The target is the Stage 0 sporulation protein A homolog from Bacillota.

Target sequence: MHCVLIVEDDSDINNFINDYFVIKGYATIQAFSGTEGLLRLKSEKNICCVILDLMLPGISGEEIIQEIRKVSDVPIITVSAKNEEEAKIEVLKLGADDFLLKPFNLEELQLKVERNIQKYLNQQVSYKKNEEFKNIILNQDTREVFVGGQNVYFTSKEFDILMLLIQNPNKVISKEKIFKEVWHEDYCIDTQTVTVHIKNIRKKIKEINPTTPTIETVWGIGFKIC

Starting nanobody, numbered sequentially along the chain: QVQLQESGGGLVQPGGSLRLSCAASGFTFSDYTMSWVRQAPGEGREWVSVISASGSLLYYVDSVKGRFTIARDNVKNTLYLLMDSLKSDDTAVYYCAKSTGGSGRSGDYYWGQGTQVTVSS

Co-folded model of the target and the binder:
Amino acid sequence: MHCVLIVEDDSDINNFINDYFVIKGYATIQAFSGTEGLLRLKSEKNICCVILDLMLPGISGEEIIQEIRKVSDVPIITVSAKNEEEAKIEVLKLGADDFLLKPFNLEELQLKVERNIQKYLNQQVSYKKNEEFKNIILNQDTREVFVGGQNVYFTSKEFDILMLLIQNPNKVISKEKIFKEVWHEDYCIDTQTVTVHIKNIRKKIKEINPTTPTIETVWGIGFKIC
Amino acid sequence: QVQLQESGGGLVQPGGSLRLSCAASGFTFSDYTMSWVRQAPGEGREWVSVISASGSLLYYVDSVKGRFTIARDNVKNTLYLLMDSLKSDDTAVYYCAKSTGGSGRSGDYYWGQGTQVTVSS
């Protein structure tokens, strides 16, 4: 169930938007001030879209956009009575994802909410394909590797070996198992292939991480990352 | 104690008209969003129309748009649904519903007893 935060000081408008989205199957959180909106966004972990009135008393909608963008990429759809092209451009520059002029069509607002939620969730799925161990991050989709925040080039086989080790942290994995999982073939006589790739991986990690994490040889058994 | 009492239902031929009323008491009617919800036999509840507390904001489900009119009288504490060009698909029990506000779910509404509308040739 997708959760939408509604930030609007006019209780008539706020309650109307709330009831519409509840009817359409959303979870909703109502905030009747900019300050309340910021508090609810920080305390609630499941908000996937913010509907934000720009004309709020006290802290302005523009200031709220800026505060949100310090800590979150959550979609922000602004609603405003301001009919100026410059006002629209300014809120988009501040980090709003969309703009709707009052009076607005609720179906149009819902379409903008749905579109932005879908985009946001797709981005989060991409982040969930990361594997991480200490300061090493591997992305399964891009096949990029970050060591201590630096993008480090790993060959295709080096990536696959490192991924296997990180998925089994502190566990010894034999040369035979590494070969089978990475080359997709039964283990053969040539055990130096795995050892050469492990050596290259160690060198690339050590250039940035002098102490930890390391790939250790467990003599007679295999390798582990720790 | 919130009380909602619907009336004005009945049997009508296709193309006919009805006016539903909902008498409200036990709360400050003018402070709350109000809705009409219907339930056809063997089906779930369907939101038909919503009206804001002031009456300035209106919503209609597509199937009734242009045929039904929601209205409220905040002096008499009464919600209305004017139904024109009625179709057999409009046959249902019609309920008046009051929002409770806050993080809402459909179960968070107060409901009347309902009034039957039957459209048959």

All structures and effects on binding described here come from computational prediction, not laboratory measurement.

After S52R and S56H, the first trial, the binder is predicted to hold the target far more loosely than does the starting design, our initial reference. In the reference, Ser52 and Ser56 of CDR2 both hydrogen-bond to target Asp12, and Ser52 also rests against target Phe16. The variant cannot be placed reliably. Arginine and histidine look like reasonable partners for a carboxylate, but are probably too bulky for a loop that fits so closely around it.

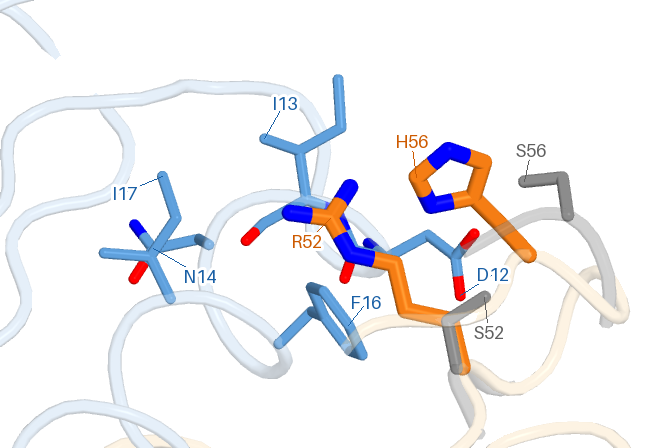
S52R and S56H laid onto the reference pose near target Asp12 and Phe16, with old side chains gray, new ones orange and target residues blue. Only one of the repeated predictions is pictured each time, with dashes for its possible hydrogen bonds; the text counts only contacts that most of the models share.

For S54W with S103E, the computation gives much weaker binding. Binder Ser54 normally bonds to target Asp12 through both backbone and hydroxyl, while Ser103 in CDR3 has no stable contact. No convincing complex emerges. Trading the hydroxyl for a large indole is a plausible cause, though the added negative charge could also contribute.

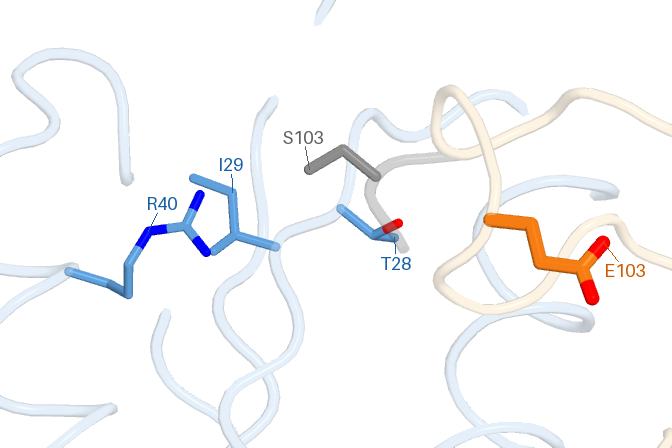
S103E laid onto the reference pose beside target Thr28, Ile29 and Arg40.

Against the reference, R105S likely wins on predicted binding. Arg105 in CDR3 has no lasting partner on the target, and the serine only grazes target Thr28. Removing a long, charged side chain may let the loop settle, and binder Ser103 does now hydrogen-bond to the backbone of target Gln30. This variant becomes the reference.

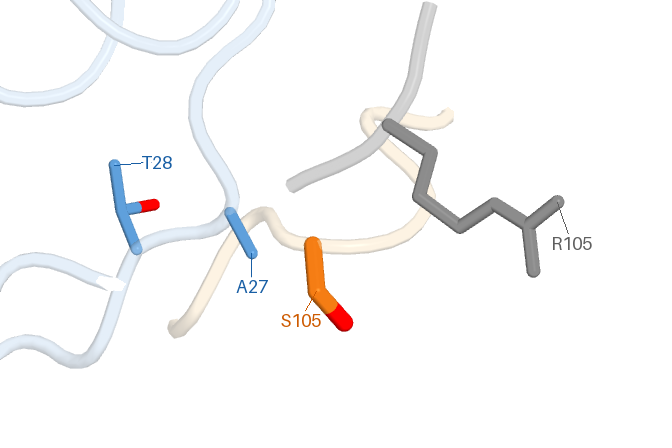
R105S near target Ala27 and Thr28, with the old binder laid onto the new pose.

With S54I and S103T on the binder, modelled affinity falls far below the reference. The mutations alter two hydrogen-bonding serines, one facing target Asp12 and the other the backbone of target Gln30, and the binding mode becomes uncertain. Isoleucine has no hydroxyl, and threonine carries an extra methyl beside its own, so either could be responsible.

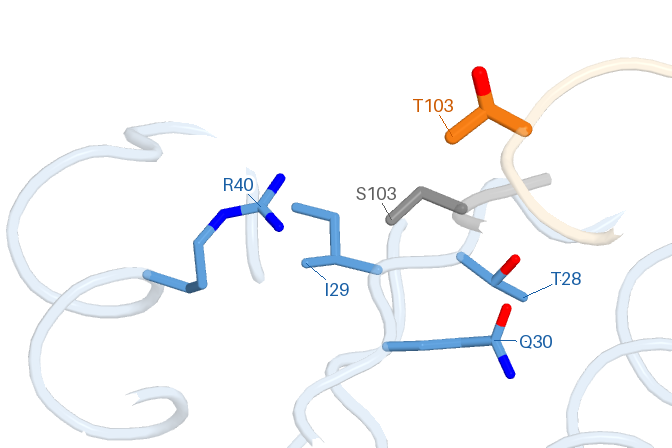
S103T laid onto the reference pose near target Thr28, Ile29, Gln30 and Arg40.

L57M with S103T probably impairs binding, according to the prediction. Leu57 in CDR2 lies against target Ile13 and Phe16, and methionine keeps both hydrophobic contacts while also reaching Asp12. Binder Thr103 loses the serine's bond to target Gln30 and merely brushes Thr28 and Ile29, which makes it the likelier source of the loss.

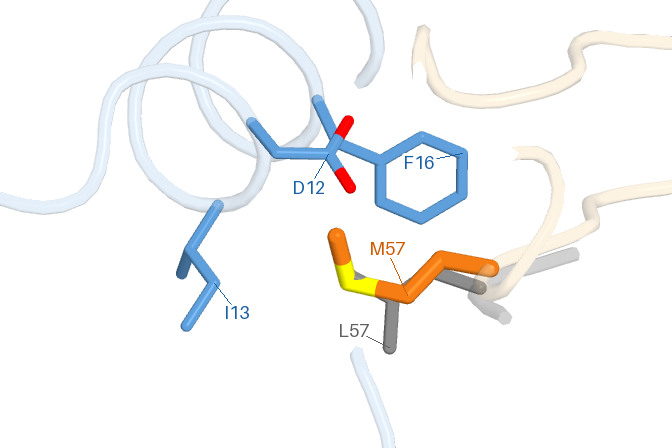
L57M beside target Asp12, Ile13 and Phe16.

For S54I with L57M, the model returns impaired binding. Binder Met57 again covers target Asp12, Ile13 and Phe16. Binder Ile54 keeps the backbone hydrogen bond to Asp12 but cannot make the side-chain one, suggesting that the serine hydroxyl matters in its own right.

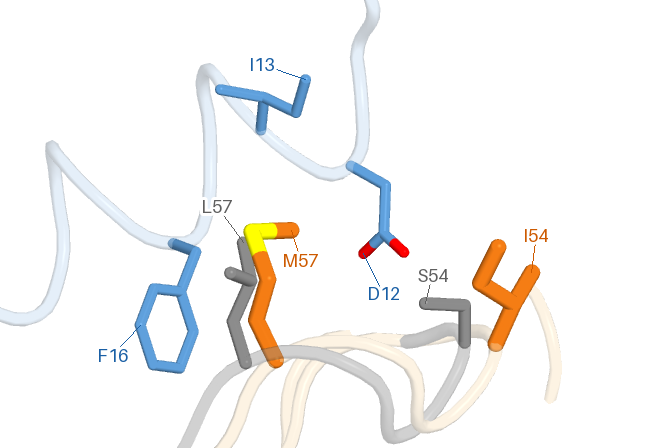
L57M and S54I with target Asp12, Ile13 and Phe16.

After L58A and T100P, the binder is expected to grip the target more tightly than the reference does. Position 58 in CDR2 only skims target Phe16, as leucine or alanine, and position 100 in CDR3 makes no persistent contact before or after. The new interaction is elsewhere, a hydrogen bond from the backbone of binder Gly102 to target Asn18. Proline may restrict CDR3 to a suitable shape, but the two mutations cannot be separated here. Both join R105S in the reference.

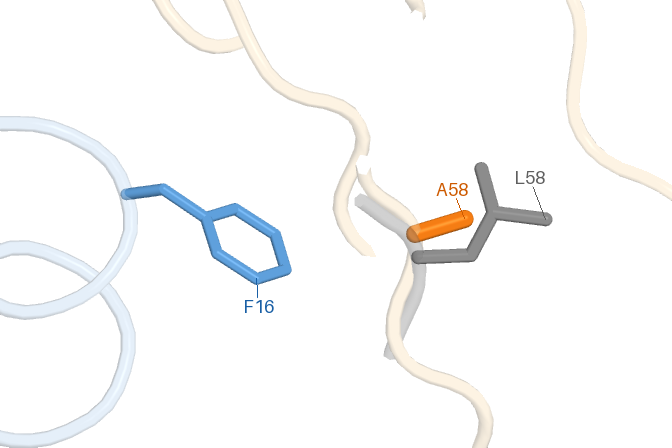
L58A beside target Phe16.

Computed binding for I51L is essentially unaltered. Ile51 in CDR2 makes only glancing contact with target Phe16, and leucine gives up even that. Exchanging similar hydrophobic side chains seems to matter little at so marginal a contact, and the reference keeps its isoleucine.

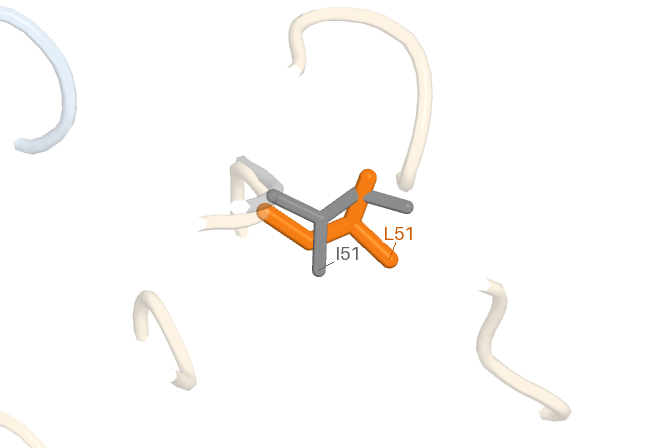
I51L, with no target residue close enough to be drawn.

Set against the reference, A53S with S99R likely loses heavily on predicted binding. The backbone of binder Ala53 bonds to target Asp12, and Ser99 in CDR3 hydrogen-bonds to target Asp19. Both mutations enlarge a small residue beside an aspartate, which may crowd the interface, but there is no trustworthy structure of the variant to confirm it.

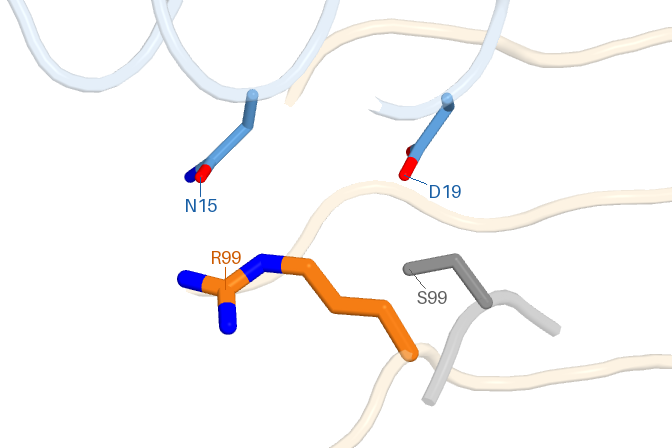
S99R with target Asn15 and Asp19.

When the binder carries A53S and S103T, predicted affinity decreases. Binder Ser53 retains the backbone bond to target Asp12 and adds one from its hydroxyl. Binder Ser103, which in this reference bonds to the backbone of target Thr28, gives way to a threonine that only lightly touches Thr28, Ile29 and Gln30. Threonine again fails to reproduce the serine's bond, although that need not explain the whole loss.

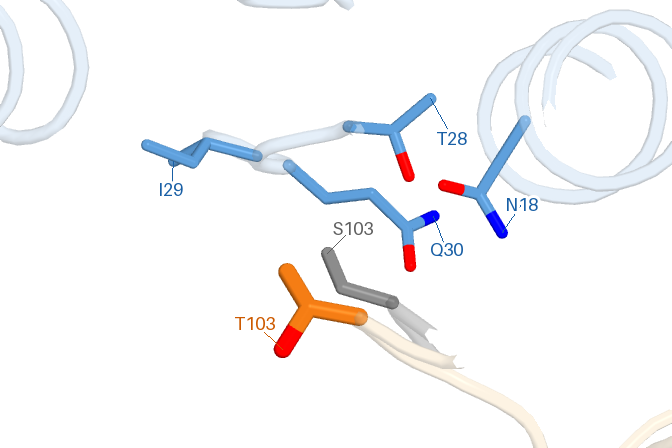
S103T among target Asn18, Thr28, Ile29 and Gln30.

L57M alone probably makes no difference to modelled binding, and is not kept. Methionine preserves the leucine's packing against target Ile13 and Phe16, and its extra contact with Asp12 brings no evident gain. This points to S103T and S54I as the costly partners in the earlier pairings with L57M, though the reference has since changed.

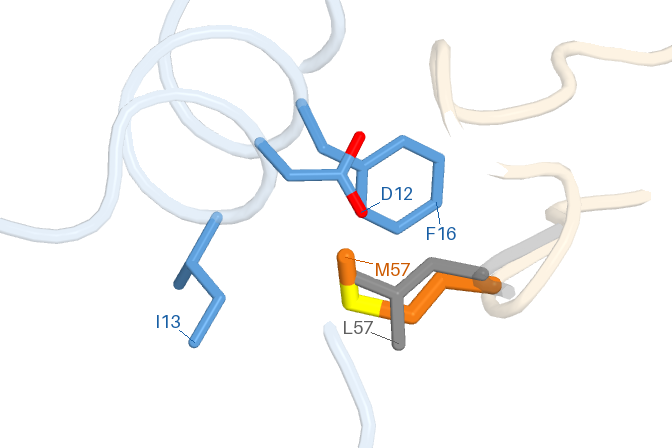
L57M against target Asp12, Ile13 and Phe16.

The model's result for L57M with S99R is severely impaired binding. Binder Met57 packs as before. Binder Arg99 replaces the serine's hydrogen bond to target Asp19 with a salt bridge and also bonds to target Asn15, but the link from binder Gly102 to target Asn18 disappears. Since L57M alone is neutral, the arginine is the likely cause. Its bulk may displace CDR3 at a cost that charge pairing cannot repay.

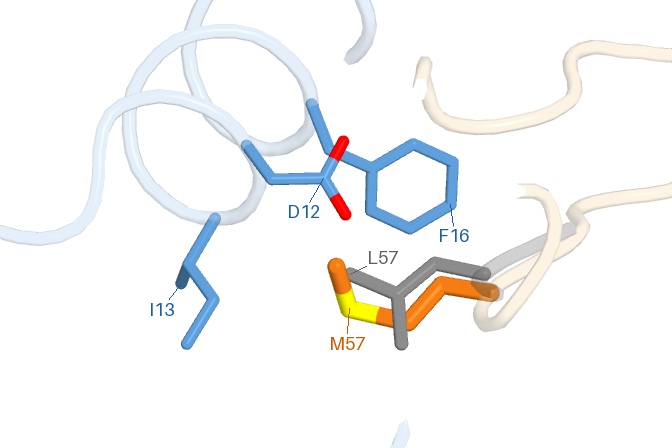
L57M in the double mutant, with target Asp12, Ile13 and Phe16.

After S56N and S99R, the binder's predicted hold is far looser than that of the reference. The replaced serines bond to target Asp12 and Asp19 respectively, and the variant finds no well-defined position. Every variant containing Arg99 has fared badly, so this trial says little about asparagine at position 56.

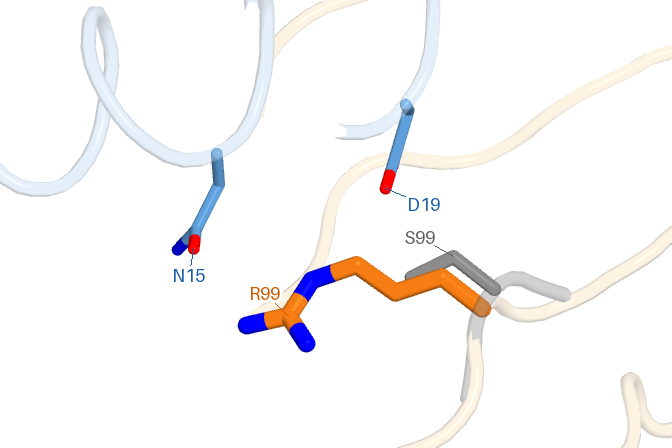
S99R near target Asn15 and Asp19.

For A53S alone, computed binding is weaker. Binder Ser53 keeps the backbone bond to target Asp12 and adds a side-chain bond, so the contacts do not explain the loss. Perhaps another hydroxyl beside an already well-satisfied carboxylate costs more to desolvate than it returns. This mutation could also account for the loss seen when it was paired with S103T.

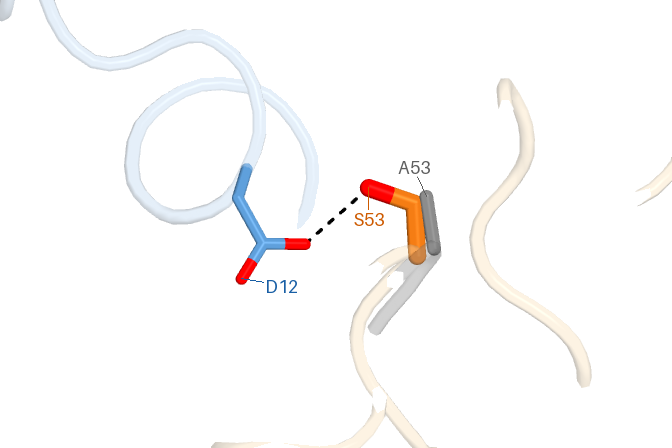
A53S beside target Asp12.

The best design overall carries L58A, T100P and R105S. It is predicted to bind far better than the starting nanobody, with moderate confidence in the modelled interface.

Final sequence: QVQLQESGGGLVQPGGSLRLSCAASGFTFSDYTMSWVRQAPGEGREWVSVISASGSLAYYVDSVKGRFTIARDNVKNTLYLLMDSLKSDDTAVYYCAKSPGGSGSSGDYYWGQGTQVTVSS

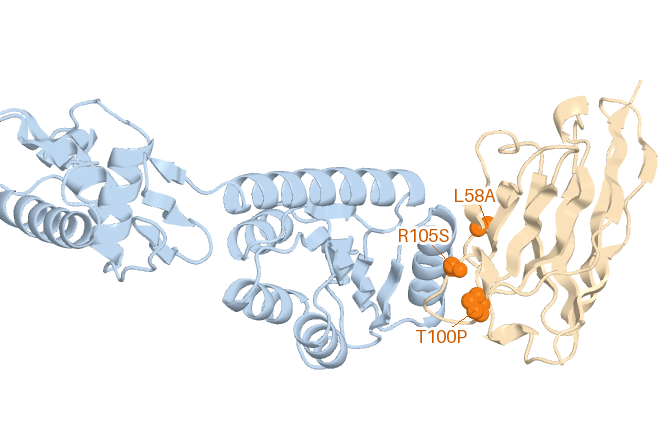
The final complex, with the target pale blue, the binder pale orange and the side chains changed by L58A, T100P and R105S as orange spheres.

The predictions favor a binder that surrounds target Asp12 with small CDR2 residues: hydroxyls from Ser52, Ser54 and Ser56, and backbone bonds from Ala53 and Ser54. Beside them, target Ile13 and Phe16 suit a hydrophobic side chain at binder position 57, either leucine or methionine. Other contacts were never varied: binder Val50 meets target Phe16, binder Thr33 meets Asp19, binder Trp47 covers Ile23, binder Tyr59 engages Tyr20, Lys24 and Glu107, and binder Lys65 pairs with Glu107.

In CDR3, the predictions favor Ser99 at target Asp19, the Gly102 backbone at target Asn18 and Ser103 at the backbone of target Thr28. They also favor Ser105 over arginine, and Pro100 together with Ala58 in CDR2, although these residues hardly meet the target. They argue against bulky replacements around Asp12, serine at binder position 53, arginine at 99 and probably threonine at 103. At both target aspartates, keeping the small existing partners is predicted to serve better than adding a hydrogen bond or a salt bridge.